# Designing a minibinder for branched-chain-amino-acid aminotransferase

The target is branched-chain-amino-acid aminotransferase from Pseudomonadota.

Target sequence: MERQCWINQAIKPVSQAGVALTDHGLLYGDGVFEGIRFYHRVPFLLTEHLERLFQSAKAICLELPYSMDDLHQACRDVIAQNDLTDGYLRLVVTRGSGALGLDPSRCETPTVFILCDELKVMRDSAQSGLKLIVAATRRMPLDVFDSQIKTLNYMNNILAKIEANQAGADDALLLNTQGRVAEASAANVFLVEKGKLASPPSSECALNGITRRFILELAASVGIECVERPLSLYDVYQADEVFLSGSGAEMLPVADIGGRRMTACPGPVFKRLKQAFDERVQALSES

Starting binder: GEEEYYRDVKRLLRKIRERMRALRKLARRKGSDPAEIARAYQDAVDAYEEYDDRTGDIALAYLFYYALKDTGVKNEAVLRRLARRYEELLRRHR

Backbone model:
Amino acid sequence: MERQCWINQAIKPVSQAGVALTDHGLLYGDGVFEGIRFYHRVPFLLTEHLERLFQSAKAICLELPYSMDDLHQACRDVIAQNDLTDGYLRLVVTRGSGALGLDPSRCETPTVFILCDELKVMRDSAQSGLKLIVAATRRMPLDVFDSQIKTLNYMNNILAKIEANQAGADDALLLNTQGRVAEASAANVFLVEKGKLASPPSSECALNGITRRFILELAASVGIECVERPLSLYDVYQADEVFLSGSGAEMLPVADIGGRRMTACPGPVFKRLKQAFDERVQALSES
Amino acid sequence: GEEEYYRDVKRLLRKIRERMRALRKLARRKGSDPAEIARAYQDAVDAYEEYDDRTGDIALAYLFYYALKDTGVKNEAVLRRLARRYEELLRRHR
């Protein structure tokens, strides 16, 4: 069956859907998005993702033309229509079509669409550990472009990913302009030092990831001390374990960063958190 | 002992899974009996609260709250109670 999308209150084949050439989402990246994983047909933390979508939209003065309930139903409908057990939703809201200038008041109606697809097969090396470089590209300062707004403007992240690809690595670690660790290209970062978990706070120019927040709660539940604090590259190089988190990635251990091998990959703290993660997801999913 | 605790945790998580599955099935189906939905909702909450009494698990408290909201079944009184419990768990942990 051809993959179906939800677009502007209709479900149709992706091949029959489109965004206008004058859409400011295309022209200027003027839009916001969410990525939502689903397990056994159950969207993971759907309400929290939708709440962040509305917060992101508000931050750019973009009023969504649908309610929270409408989008909840749309997400469930598109999963059902595609008959996938496990996969990923990509929900996008653009400013809509308008005049060629930047002025968002010249756009009339936002474009809203939801793509649904299965997750691509993960590399086997991702189970044994990722190789990262440290990007030359810096994460933008919060007062230039706030990382908390999940916008369509992803060129900063893409440039870091290009650096990783050129180096034959799996991903790139970005520093902020203060020289501190922010995040990977599309994932938050955690380190473990002597059994204690740490991750940069959002004030260090990292997205306040929903999976990251859940992992912090998991640490509390299983008695792992954790702190949100600024991290240096020295902290990262000295860490016992490093791992990435994101809605698509879930949890991925890191074996090597900039030629410095981690002591353990996957390590005991990662394994304990991953088991706790899986147990809770499974408790709340259909099977 | 510690092994008995772990076995209880696994059993209680399975119970939550089963009750949530039943609730979701009813909530998705057109024309479901509201009384049947209400019973399944309460059964899921009861299963969660038994787990919470045993474990005080902050992560599942957070996750369960949103799992209930995601069903689309409206029950503000229960959601407020669960939110208060989550805040209590945070205070104890800090």

All structures and binding effects described here are computed, not measured.

## The binder's third helix and its surroundings

What happens when the binder changes glutamine 42 to arginine and tyrosine 62 to arginine? The pair is predicted to boost binding and becomes the reference, the design later variants build on. Tyr62 hydrogen-bonds to the target's Glu48 and Arg213, whereas Arg62 forms salt bridges with Glu48 and Glu217, which may outweigh repulsion from nearby Arg213. Position 42 makes no lasting contact either way, though this variant cannot separate the two mutations.

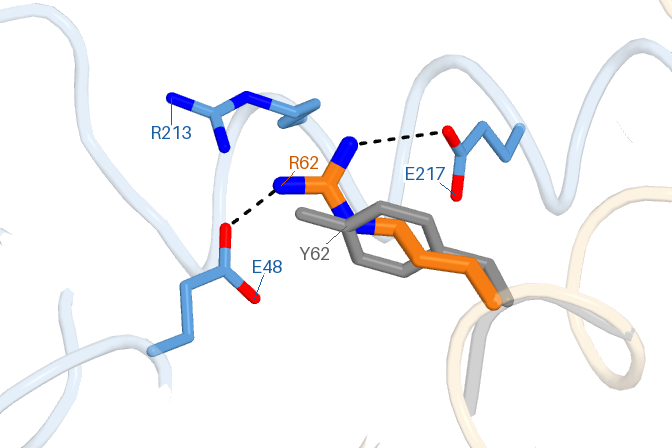
Tyrosine 62 to arginine beside target Glu48, Arg213 and Glu217, with the old side chain gray, the new one orange and target residues blue. Throughout, dashed lines are the polar contacts of just the one model drawn; the text counts only contacts that most of the models share.

How do aspartate 57 to lysine and alanine 59 to tryptophan fare? They are predicted to weaken binding greatly, and the binder cannot be reliably placed. In the reference, Asp57 pairs with target Arg280, while Ala59 nestles against target Phe214, Glu217 and Leu218. Charge repulsion, crowding or both could be responsible.

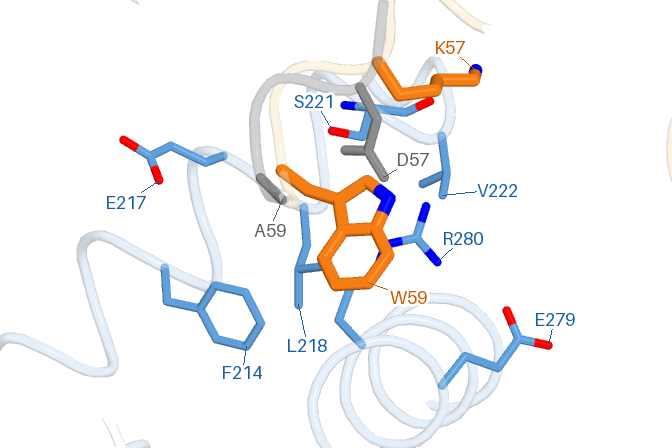
Alanine 59 to tryptophan and aspartate 57 to lysine, overlaid on the reference pose near target Phe214, Leu218 and Arg280.

What about alanine 59 to histidine with lysine 69 to asparagine? This variant is expected to reduce affinity sharply, and its bound position is uncertain. Histidine may not fit alanine's space, and asparagine cannot reproduce Lys69's salt bridge to target Glu51.

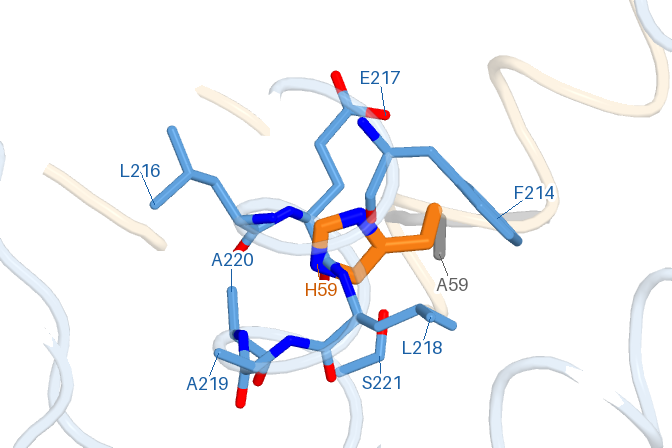
Alanine 59 to histidine, overlaid on the reference pose near target Phe214, Glu217 and Leu218.

What follows from arginine 24 to glutamine and isoleucine 58 to proline? Together they are predicted to diminish binding. Arg24 rests on target Val42 and hydrogen-bonds to the backbone of Leu284, but glutamine only grazes them. Proline, lacking a backbone NH, loses Ile58's hydrogen bond to target Ser221, and the contact with Glu217 goes too. Either mutation could matter.

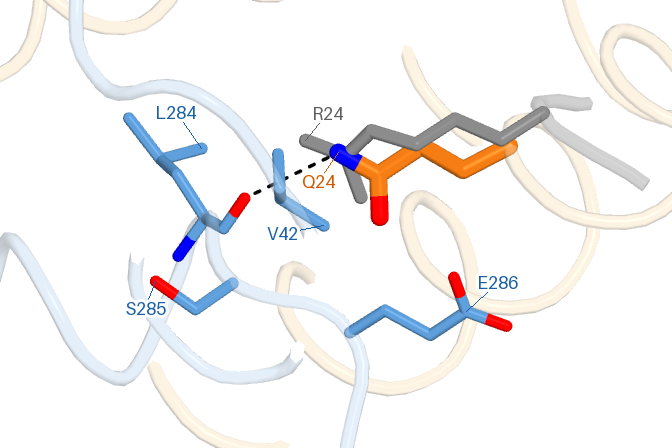
Arginine 24 to glutamine beside target Val42, Leu284 and Glu286.

## The target's C-terminal helix and tail

What does leucine 60 to methionine do? It is predicted to strengthen binding, and this variant becomes the reference. Both side chains lie against target Arg280 and Leu284, so the contacts do not explain the gain. Flexible, unbranched methionine may simply fit more comfortably.

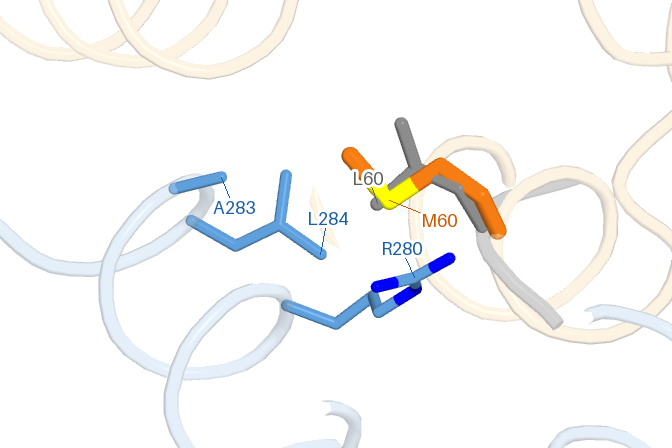
Leucine 60 to methionine beside target Arg280, Ala283 and Leu284.

How does leucine 13 to phenylalanine compare? It is predicted to be harmless, with no clear benefit, so Leu13 stays. The ring keeps leucine's contact with target Ala283 and also reaches Glu279 and Arg280, but the binder's Tyr51 loses its hydrogen bond to Arg280. These changes may cancel.

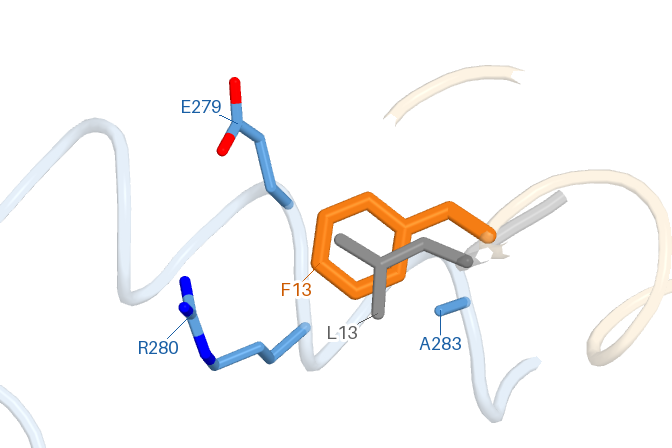
Leucine 13 to phenylalanine beside target Glu279, Arg280 and Ala283.

And arginine 24 to valine? This mutation is predicted to be harmful. Valine touches target Glu286 but gives up arginine's contacts with Val42 and Ser285 and its hydrogen bond to Leu284's backbone. As with glutamine, the shorter side chain seems to lack the necessary reach.

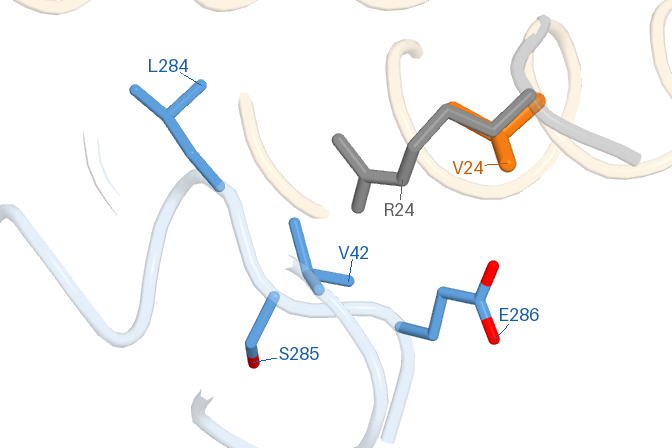
Arginine 24 to valine beside target Val42, Leu284, Ser285 and Glu286.

## Polar contacts around the central helix

What comes of tyrosine 66 to histidine plus lysine 74 to histidine? The combination is predicted to diminish binding severely. His66 still meets target Leu45 and Thr47 but loses tyrosine's contact with Glu48 and hydrogen bond to Glu51. His74 drops the salt bridge to target Asp69. Other links also disappear, including the one between binder Lys69 and target Glu51, so the cost cannot be assigned to one site.

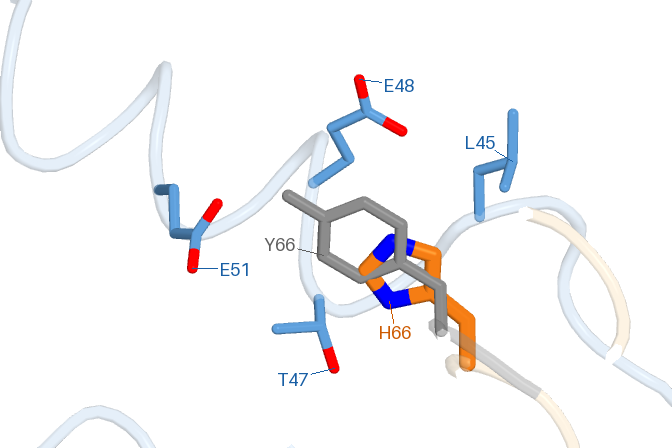
Tyrosine 66 to histidine beside target Leu45, Thr47, Glu48 and Glu51.

Does tyrosine 86 to phenylalanine make a difference? It is expected to reduce affinity. The ring, on the binder's fourth helix, still leans on target Glu217, but the hydrogen bond is gone. Since only the hydroxyl is removed, that bond probably contributes.

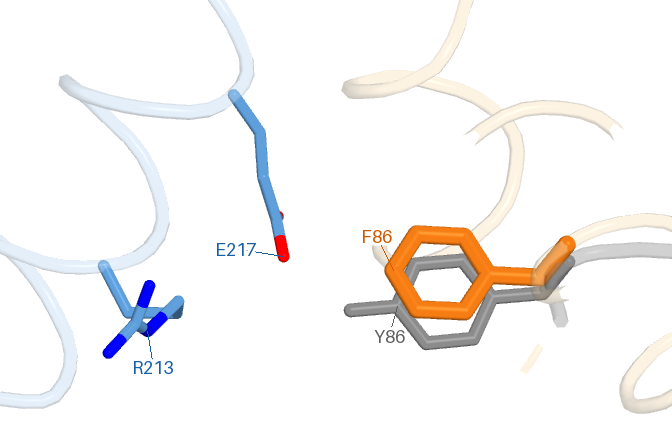
Tyrosine 86 to phenylalanine beside target Arg213 and Glu217.

What is the effect of changing arginine 62 to tyrosine, its starting identity? The reversal is predicted to weaken binding. A hydrogen bond replaces the salt bridge to target Glu48, and contact with Glu217 is lost, as is binder Tyr51's bond to target Arg280. Because binder Arg42 remains, this comparison shows that Arg62 is favored in its own right, plausibly for its charge.

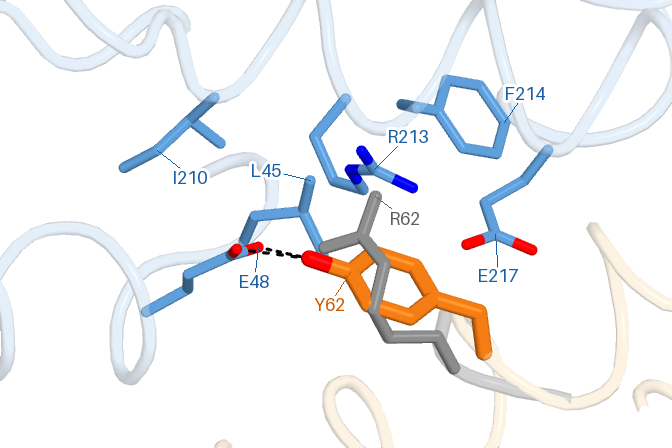
Arginine 62 to tyrosine beside target Glu48, Arg213 and Glu217.

How does the binder respond to aspartate 57 to asparagine and lysine 74 to proline? They are predicted to be very harmful. Asn57 keeps the hydrogen bond to target Ser221 but loses the salt bridge to Arg280, while Pro74 loses the one to target Asp69. Both charges may count, and proline could also strain its loop.

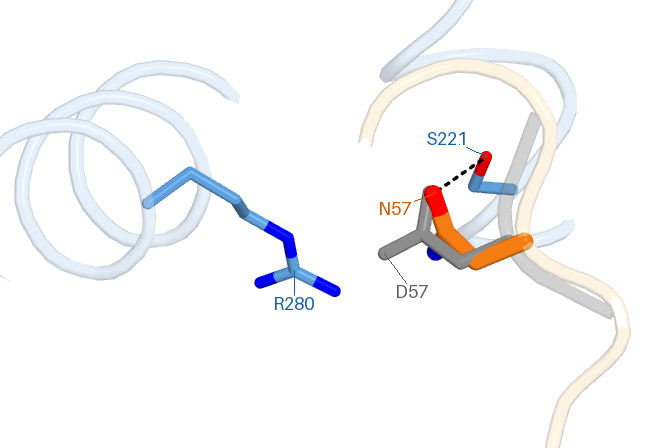
Aspartate 57 to asparagine beside target Ser221 and Arg280.

What about aspartate 70 to asparagine? This single mutation is expected to reduce affinity greatly. Asp70 hydrogen-bonds to the target's backbone at Leu46 and Thr47 and to the side chains of Thr47 and His72. Asn70 merely brushes His72 and Arg76, and binder Tyr66 also lets go of target Glu51. Leu46 and Thr47 begin a helix, where exposed backbone NH groups likely prefer a carboxylate to a neutral amide.

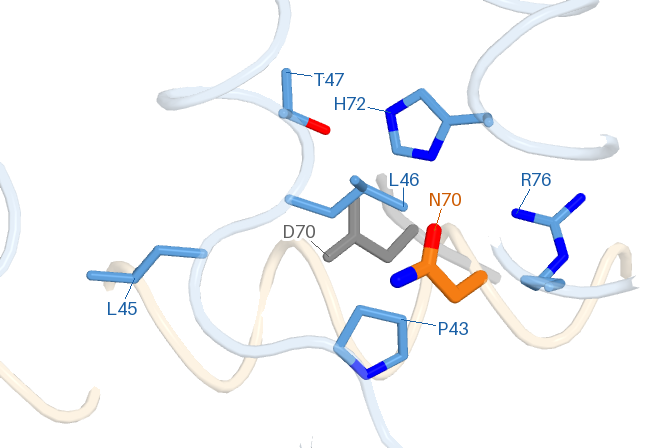
Aspartate 70 to asparagine beside target Leu46, Thr47, His72 and Arg76.

How does arginine 62 to glutamine fare? It is predicted to diminish binding. Glutamine loses the salt bridge to target Glu48 and hardly reaches Arg213 or Glu217. Both neutral residues tried here fall short, suggesting that a long, positive side chain suits the site.

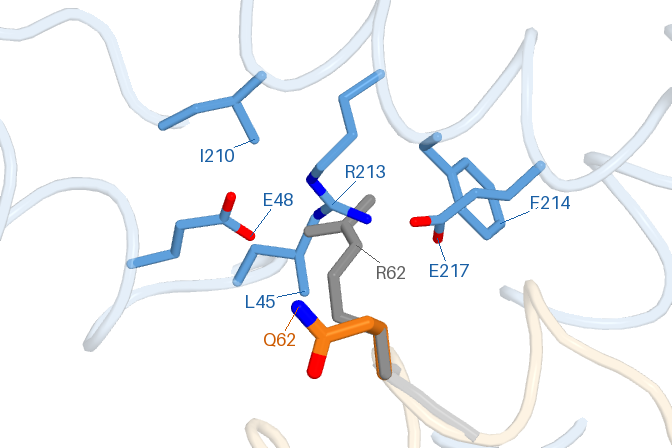
Arginine 62 to glutamine beside target Glu48, Arg213 and Glu217.

What results from tyrosine 6 to alanine with aspartate 70 to serine? The variant is predicted to weaken binding markedly. Position 6 has no persistent target contact before or after. Ser70 makes a backbone hydrogen bond to target Arg76 but loses aspartate's whole network. That loss is the likelier cause, given the asparagine result, although Ala6 could affect the binder's fold.

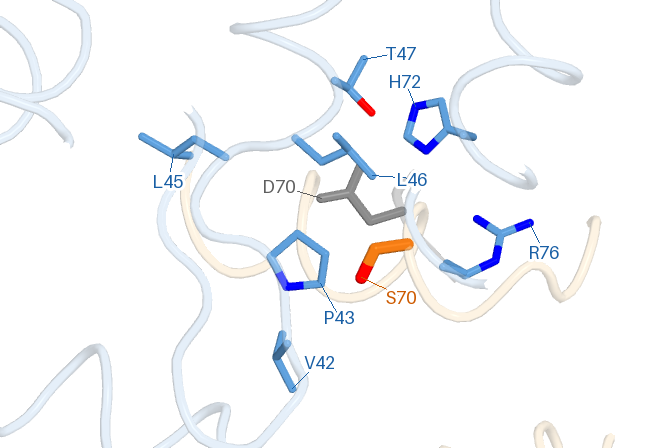
Aspartate 70 to serine beside target Leu46, Thr47, His72 and Arg76.

What do alanine 59 to isoleucine and tyrosine 86 to lysine do? They are predicted to be highly harmful, leaving no dependable model of the complex. Isoleucine may crowd target Phe214 and Leu218 where alanine fits, while lysine removes the ring and hydroxyl that engage target Glu217.

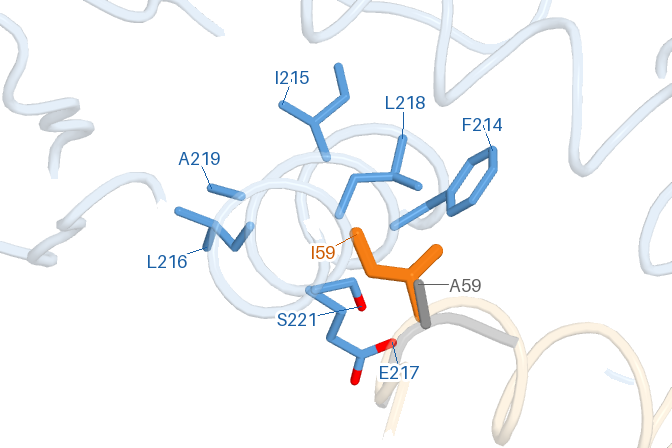
Alanine 59 to isoleucine, overlaid on the reference pose near target Phe214, Glu217 and Leu218.

## The interface as a whole

The best design carries glutamine 42 to arginine, leucine 60 to methionine and tyrosine 62 to arginine. Together these are expected to enhance affinity greatly over the start, with a confidently modelled interface.

Final binder: GEEEYYRDVKRLLRKIRERMRALRKLARRKGSDPAEIARAYRDAVDAYEEYDDRTGDIAMARLFYYALKDTGVKNEAVLRRLARRYEELLRRHR

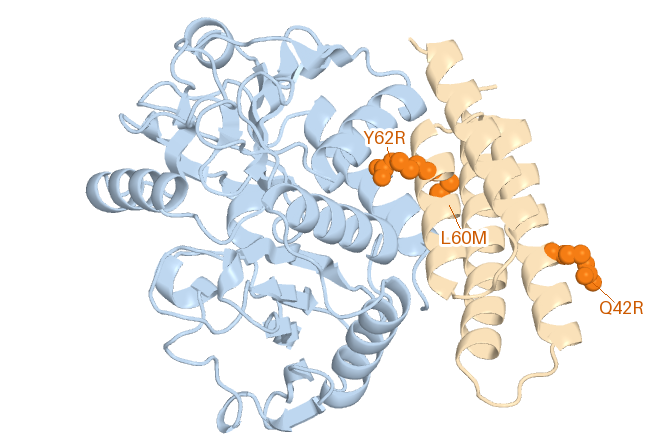
The final complex, with the target pale blue, the binder pale orange and the mutated side chains as orange spheres.

The predictions favor a binder helix with a nonpolar center: Met60 against the target's C-terminal helix, alongside the untested Leu63 and Ala67. Position 59 appears to need a small side chain, although every larger replacement comes with a second mutation.

Around this center, they favor aspartate at 70 for target Leu46, Thr47 and His72, arginine at 62 for target Glu48, arginine at 24 for target Leu284's backbone, and tyrosine at 86 for target Glu217. Paired mutations give less direct support for keeping binder Asp57, Ile58, Tyr66, Lys69 and Lys74. The predictions argue against adding bulk at 59, neutralizing the paired charges, or shortening side chains that reach a hydrogen-bond partner.